# Reading a minibinder interface on the Uup C-terminal domain

The surface this binder covers is mostly helical. It offers a patch of leucine, proline and aromatic side chains, bordered by glutamates, a lysine and an arginine. It belongs to an ABC transporter Uup C-terminal domain-containing protein from a Desulfobacteraceae bacterium.

Target sequence: MEEYPGNLNEYYDHLERIAKTSSEGPDKKQSQVLSSRDKKSRRAQKRQEAERRHLIRATLKPIQEKLVVLEERISDLEKRQKELETILSDPGIFSDKNKSPLFLNEYKEVREKLIELIARWEFAQDQLESTKRGLGI

Starting minibinder, 63 residues: MSRSRLSRRQLGILYGAFLAAGELDPEEAYRLVVGPEDAEDFPRDAREFSEIFREFLREAAAA

All structures and outcomes here are computed predictions, and none has been tested experimentally.

The starting binder has three helices. On helix 1, Q10 hydrogen-bonds to target S89, while I13, L14, A17 and F18 cover target L88, F94, L104, Y107 and K108. On helix 2, L32 meets target K108 and R111. Helix 3 places P36 against target I115, F56 against the stretch from S89 to F94, and A60 against P91. Each mutant is made from the best design so far, called the baseline, and compared with it.

## 1. F56W

Applied to the baseline, F56W is predicted to strongly disfavor binding. Binder F56, on helix 3, rests against target S89, D90, P91 and F94, and tryptophan touches the same residues. The contacts alone therefore do not explain the loss, though the larger ring may fit this surface less comfortably. The baseline keeps its phenylalanine.

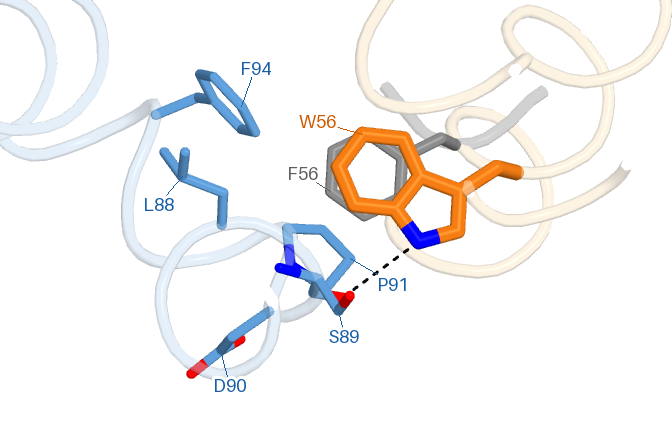
F56W, with the old side chain in gray, the new one in orange, and target L88, S89, D90, P91 and F94 in blue. The close-ups each come from a single predicted structure, whose polar contacts are dashed; only those that persist from model to model count as bonds in the text.

## 2. F18Y and V34A

Think of F18Y with V34A as a downgrade to predicted binding. On helix 1, tyrosine keeps the packing of F18 against target L104, Y107 and K108 and adds hydrogen bonding to the backbone of L104 and K108. Binder position 34, on helix 2, only grazes target R111 before and after.

A hydroxyl must give up water to enter an interface, so new hydrogen bonds need not be a net gain. The smaller alanine could also be responsible, and neither swap is kept.

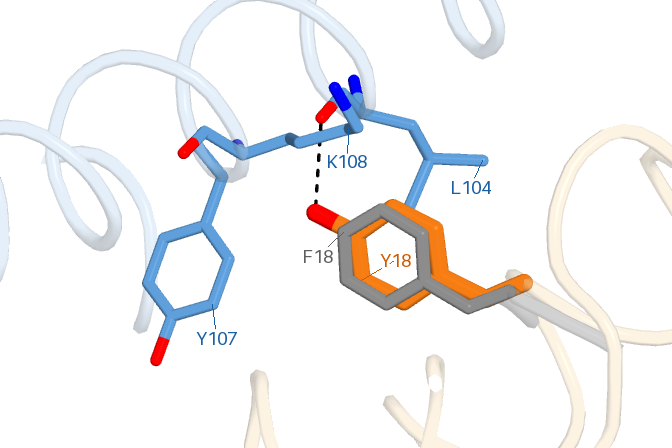
F18Y beside target L104, Y107 and K108.

## 3. L57A

The predicted affinity conferred by L57A exceeds that of the baseline. Neither leucine nor alanine at this helix 3 position makes lasting contact with the target, but binder F53, a turn away, now settles against target F94. Trimming the leucine may let the helix or its side chains sit differently, which would be an indirect effect on the interface. L57A is carried forward.

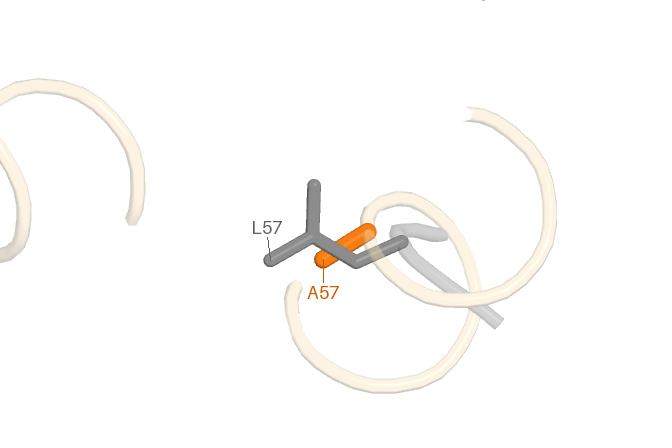
L57A, with no target residue near enough to be drawn.

## 4. L32K

Following L32K, the modelled complex shows severely impaired binding. Binder L32, on helix 2, lies against target K108 and R111 and forms a backbone hydrogen bond with R111. The mutant cannot be placed reliably on the target, so there are no new contacts to read.

Lysine and arginine have hydrocarbon stems that a leucine can pack against. Losing that fit is a plausible cause, perhaps compounded by putting another positive charge beside them. The swap is dropped.

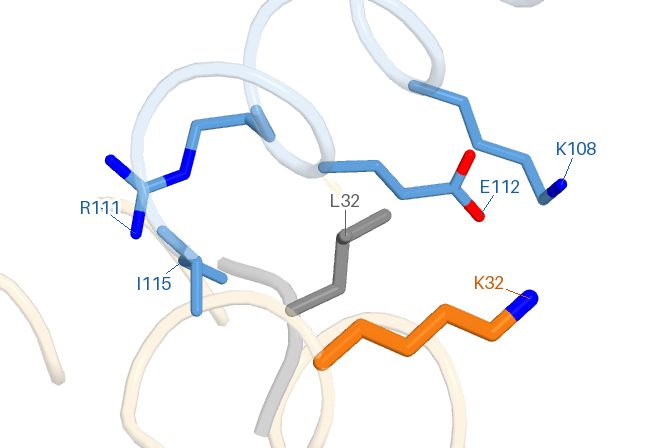
L32K laid onto the earlier design's pose, near target K108, R111, E112 and I115.

## 5. I13L

Applied to the baseline, I13L is expected to disfavor binding heavily. In the current baseline, this helix 1 isoleucine touches target S89, whereas leucine reaches P91 and F94. Binder L14 loses target L88, F53 loses F94, and F56 loses S89, although other contacts appear, including a hydrogen bond from binder S4 to target E85.

Moving the side chain's branch point may make it intrude where the binder's aromatic rings sat. Isoleucine stays.

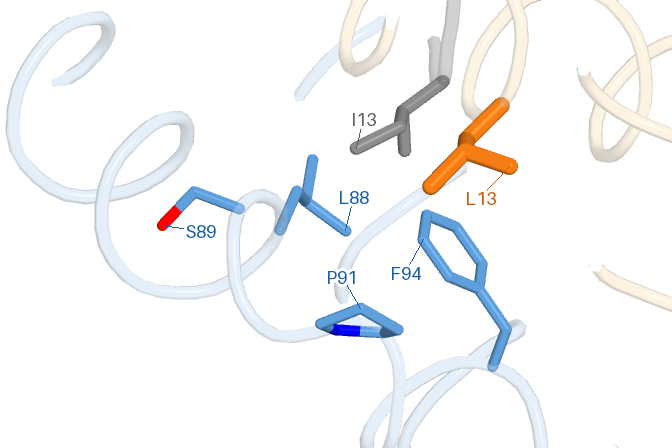
I13L among target L88, S89, P91 and F94.

## 6. F18W and F56Y

Think of F18W with F56Y as a major downgrade to computed binding. Binder W18 still lies against target Y107 and K108, but trades packing on L104 for a hydrogen bond to its backbone. Binder Y56 touches target F94 and bonds to its backbone, giving up S89, D90 and P91.

The whole binder shifts. Its N-terminal end gains hydrogen bonds, while L14 leaves target L88 and A17 leaves F94 and L104. The polar gains seem not to repay the lost packing, though the blame cannot be divided between the swaps. Both are discarded.

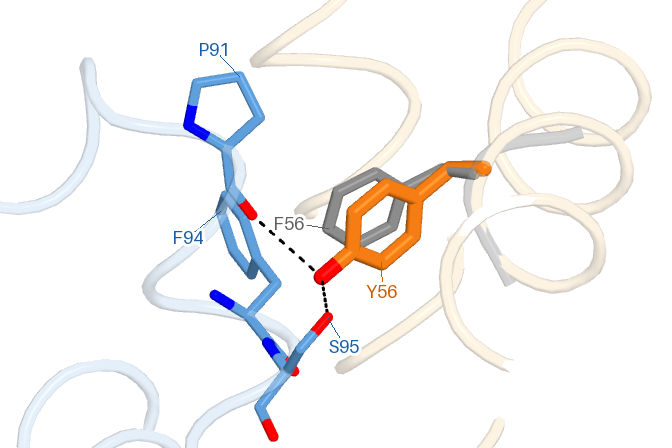
F56Y near target P91, F94 and S95, with the old binder laid onto the new pose.

## 7. L6F and F56Y

The predicted affinity conferred by L6F with F56Y falls far below that of the baseline. Binder L6, in the loop before helix 1, normally leans on target E85, and F56 covers the patch around P91. The mutant has no dependable bound arrangement. F56Y has now appeared in two poor mutants, which casts suspicion on its hydroxyl, but neither tests it alone. The baseline stands.

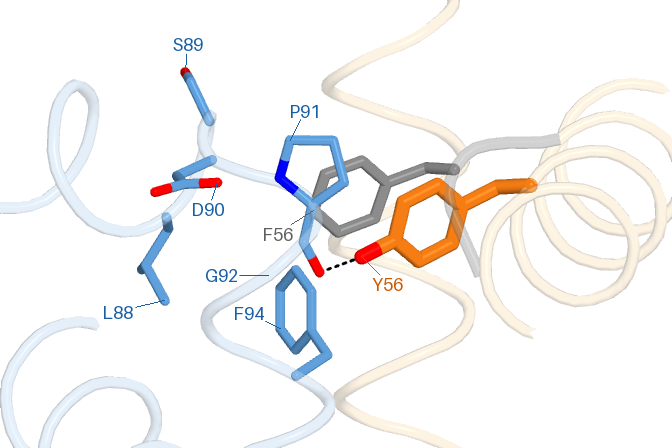
F56Y with target L88, S89, D90, P91, G92 and F94.

## 8. L24P and V33A

Following L24P and V33A, the complex shows greatly impaired binding in the prediction. In the baseline, the binder's loop residue L24 touches target K108, and V33 on helix 2 just brushes R111. No trustworthy placement emerges for the mutant. Proline restricts the backbone and alanine removes hydrophobic bulk, so either might disturb how helix 2 is presented. Neither is adopted.

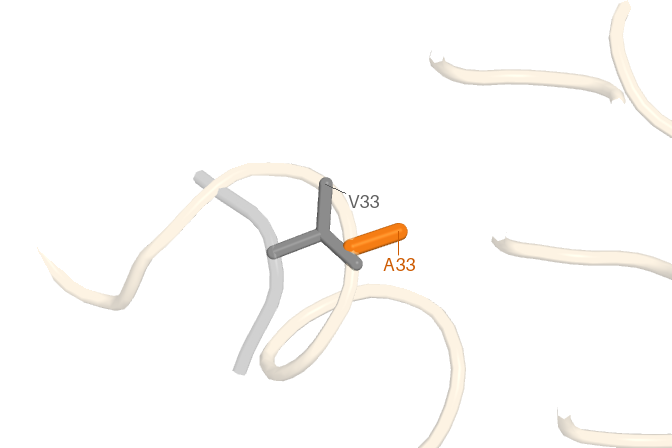
V33A, with no target residue close enough to appear.

## 9. E59D

Applied to the baseline, E59D sharply disfavors predicted binding. Binder E59, on helix 3, only skims target P91, and the shorter aspartate has no consistent contact. Nearby, binder F53 loses target F94, and F56 loses S89 and D90. Those partners go partly to helix 1, where Q10 bonds to S89 and I13 meets F94.

The charge is unchanged, so the cost may come from aspartate's shorter reach or its weaker preference for helices. Glutamate is retained.

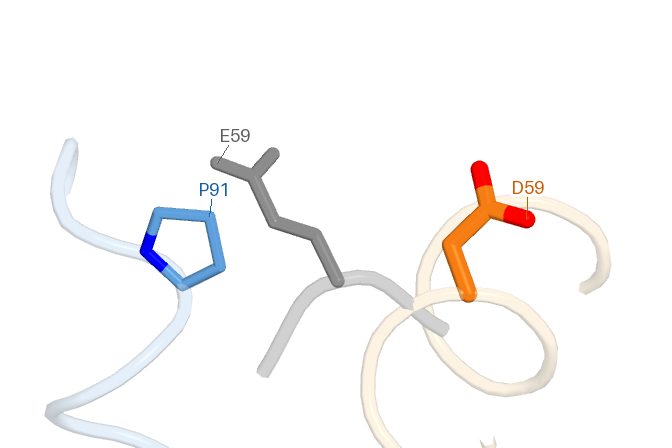
E59D next to target P91.

## 10. P36L and E59D

Think of P36L with E59D as a large downgrade to expected binding. At the start of helix 3, leucine touches target I115 just as proline does, while D59 again sits clear of the target. The binder shifts, bringing its R5 near the like-charged target K82, and F53 and F56 lose the same contacts as with E59D alone.

Since E59D is already very costly by itself, this mutant says little about P36L beyond its failure to rescue the design. Both swaps are left behind.

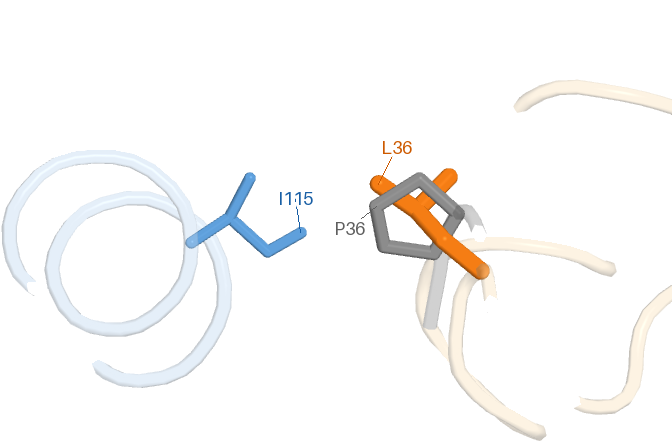
P36L beside target I115.

## 11. F56V

The computed affinity conferred by F56V trails that of the baseline by a wide margin. Valine keeps target P91 but no longer reaches S89, D90 or F94. Along the same helix, binder F53 loses F94 and A60 loses P91.

Valine is small and branches close to the backbone, so it probably cannot replace a broad, flat ring. With tryptophan also faring badly, the position appears to need a particular shape as well as hydrophobicity. F56 remains.

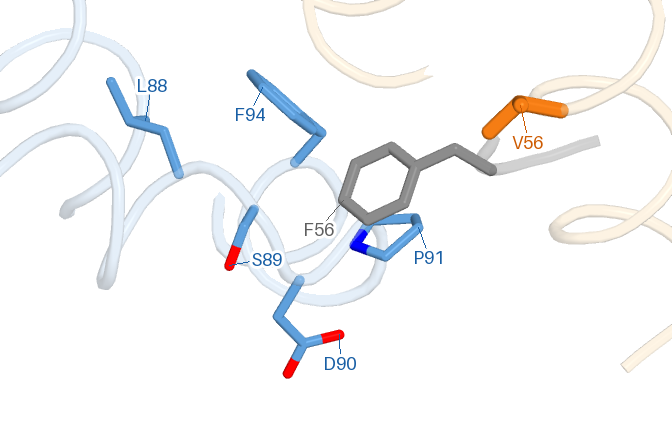
F56V facing target L88, S89, D90, P91 and F94.

## 12. L32A

Following L32A, the modelled complex shows much weaker binding. Alanine lacks most of the side chain that lies along target K108 and R111, and the binder's position becomes uncertain. Compare this with L32K: alanine adds no charge, so repulsion cannot explain both results. The likelier common cause is the loss of leucine's nonpolar packing. The baseline is unchanged.

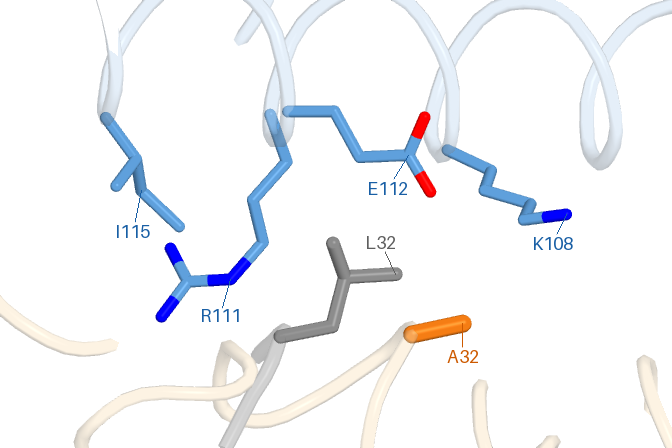
L32A near target K108, R111, E112 and I115.

## 13. L14I and V34M

Applied to the baseline, L14I with V34M is predicted to favor binding. On helix 1, isoleucine preserves the contacts with target L88 and Y107 and also reaches E85. Binder M34, like the valine before it, scarcely meets target R111. Elsewhere, binder A60 gains target F94, while A17 loses F94 and L24 loses K108.

The broader reach of I14 is a tempting explanation, but methionine could act through the binder's own packing, and neither swap is tested alone. Both join L57A in the new baseline.

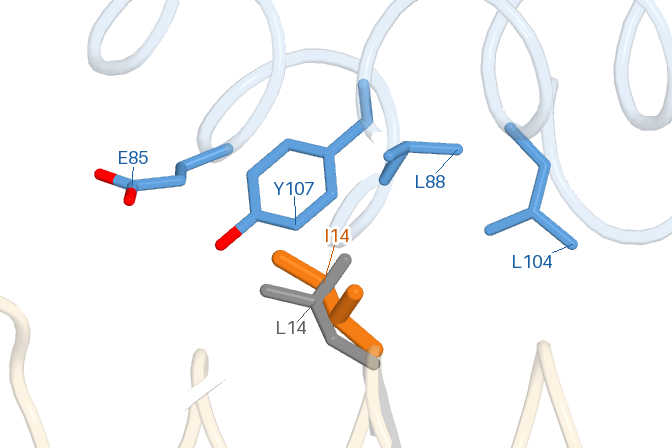
L14I among target E85, L88, L104 and Y107.

## 14. A17M

Think of A17M as a roughly neutral swap for predicted binding. Binder A17, on helix 1, touches target L104, and methionine extends to L88 and F94 as well. There is evidently room for a longer nonpolar side chain, but the added contact brings no clear benefit, perhaps because holding a flexible chain still has its own cost. The baseline keeps alanine.

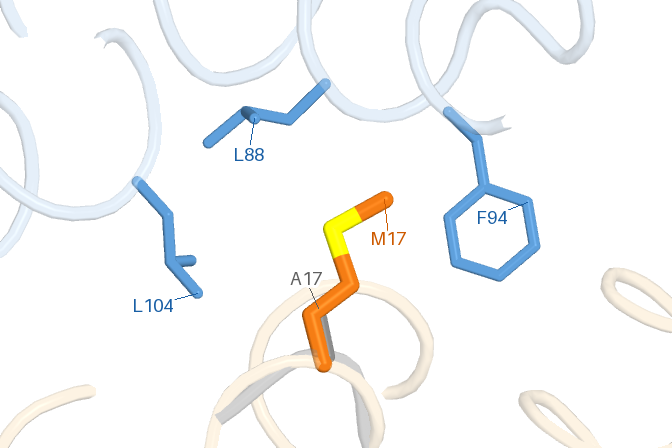
A17M with target L88, F94 and L104.

## 15. I14V and L32S

The expected affinity conferred by I14V with L32S lags far behind that of the baseline. Valine shortens the side chain that meets target E85, L88 and Y107, while serine puts a small polar group where leucine lay along K108 and R111. The mutant has no reliable docked position. The earlier swaps at binder position 32 make L32S the stronger suspect, but the effect of I14V is unresolved. Neither is kept.

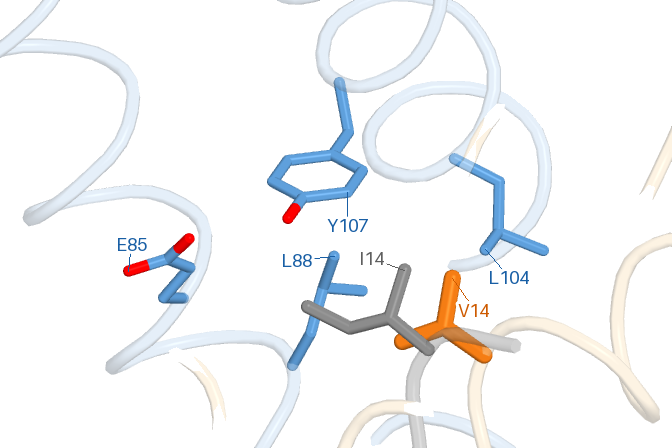
I14V beside target E85, L88, L104 and Y107.

## 16. Q10R

Following Q10R, the complex shows essentially unchanged binding in the prediction. In this baseline, Q10 on helix 1 rests against target E85. Arginine holds that contact and adds a hydrogen bond to target T86. At such a polar site, the new bond may do little more than replace one with water. Glutamine stays.

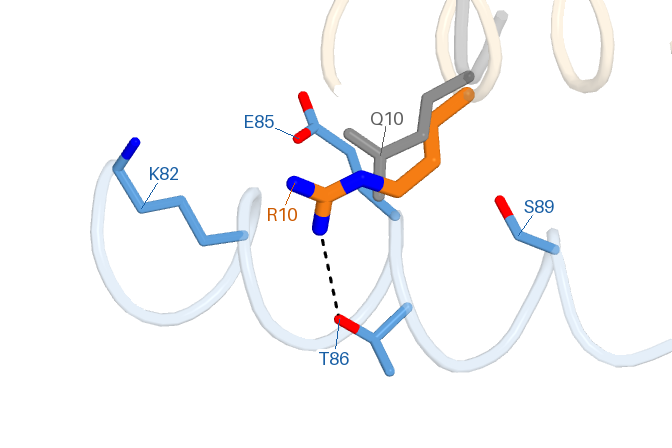
Q10R near target K82, E85, T86 and S89.

## 17. L32I and A60V

Applied to the baseline, L32I with A60V is computed to disfavor binding. Binder I32 keeps the packing on target K108 and R111 and the backbone hydrogen bond, and it also touches E112. Near the end of helix 3, V60 gives up alanine's contacts with target P91 and F94 and only grazes S95. Binder F53 also loses F94, I13 loses S89 and I14 loses E85, while the N-terminal end gains hydrogen bonds.

The pattern suggests that valine is too bulky for the close approach alanine allows, although L32I may share the cost. The pair is dropped.

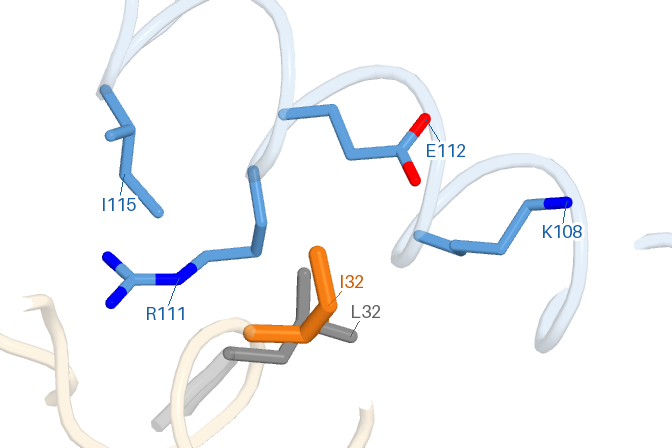
L32I against target K108, R111, E112 and I115.

## 18. Q10R and A21Q

Think of Q10R with A21Q as about neutral for modelled binding. Binder R10 lies against target E85 and T86 and again hydrogen-bonds to T86. Farther along helix 1, glutamine turns the glancing contact of A21 with target L104 into fuller packing. Both longer side chains seem to be accommodated without a clear gain, so neither is carried forward.

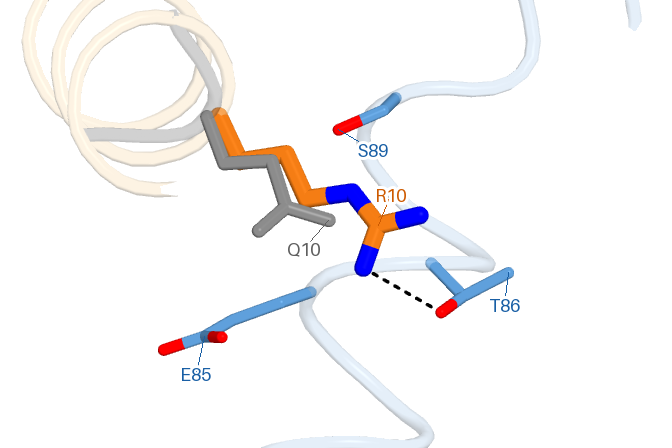
Q10R with target E85, T86 and S89.

## The final design and what this target wants

The best design is mutant 13, which carries L14I, V34M and L57A. It is predicted to bind far better than the starting design, and its interface is modelled with confidence.

Final sequence: MSRSRLSRRQLGIIYGAFLAAGELDPEEAYRLVMGPEDAEDFPRDAREFSEIFREFAREAAAA

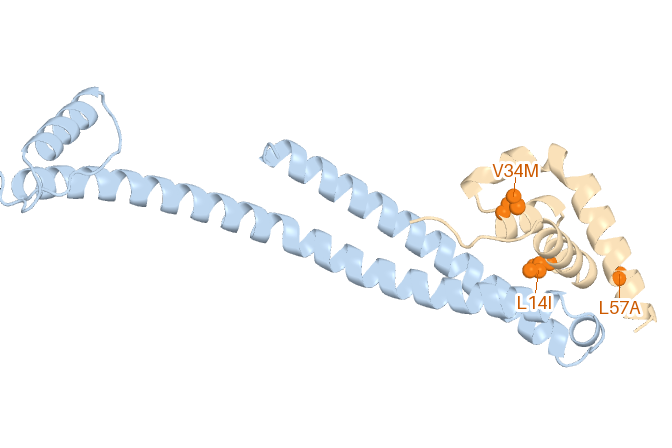
The whole final complex, with the target in pale blue, the binder in pale orange, and the side chains that differ from the start as orange spheres.

The predictions favor closely fitted nonpolar side chains on all three binder helices. On helix 3, they favor phenylalanine at 56 over target S89, D90, P91 and F94, supported by F53 and a small A60, with alanine at 57 and glutamate at 59. On helix 2, they favor leucine at 32 along the stems of target K108 and R111. On helix 1, they favor isoleucine at 13, a branched hydrophobic residue at 14 against target L88 and Y107 (best as I14 paired with M34), and phenylalanine at 18 against L104, Y107 and K108.

They argue against a much larger or smaller residue at binder position 56, a small or positively charged one at 32, and the seemingly mild I13L and E59D, both of which separate binder F53 from target F94. Binder positions 10, 17 and 21 tolerate the longer side chains tried, without clear benefit. Above all, the predictions discourage trading the packing around target P91 and F94 for extra hydrogen bonds.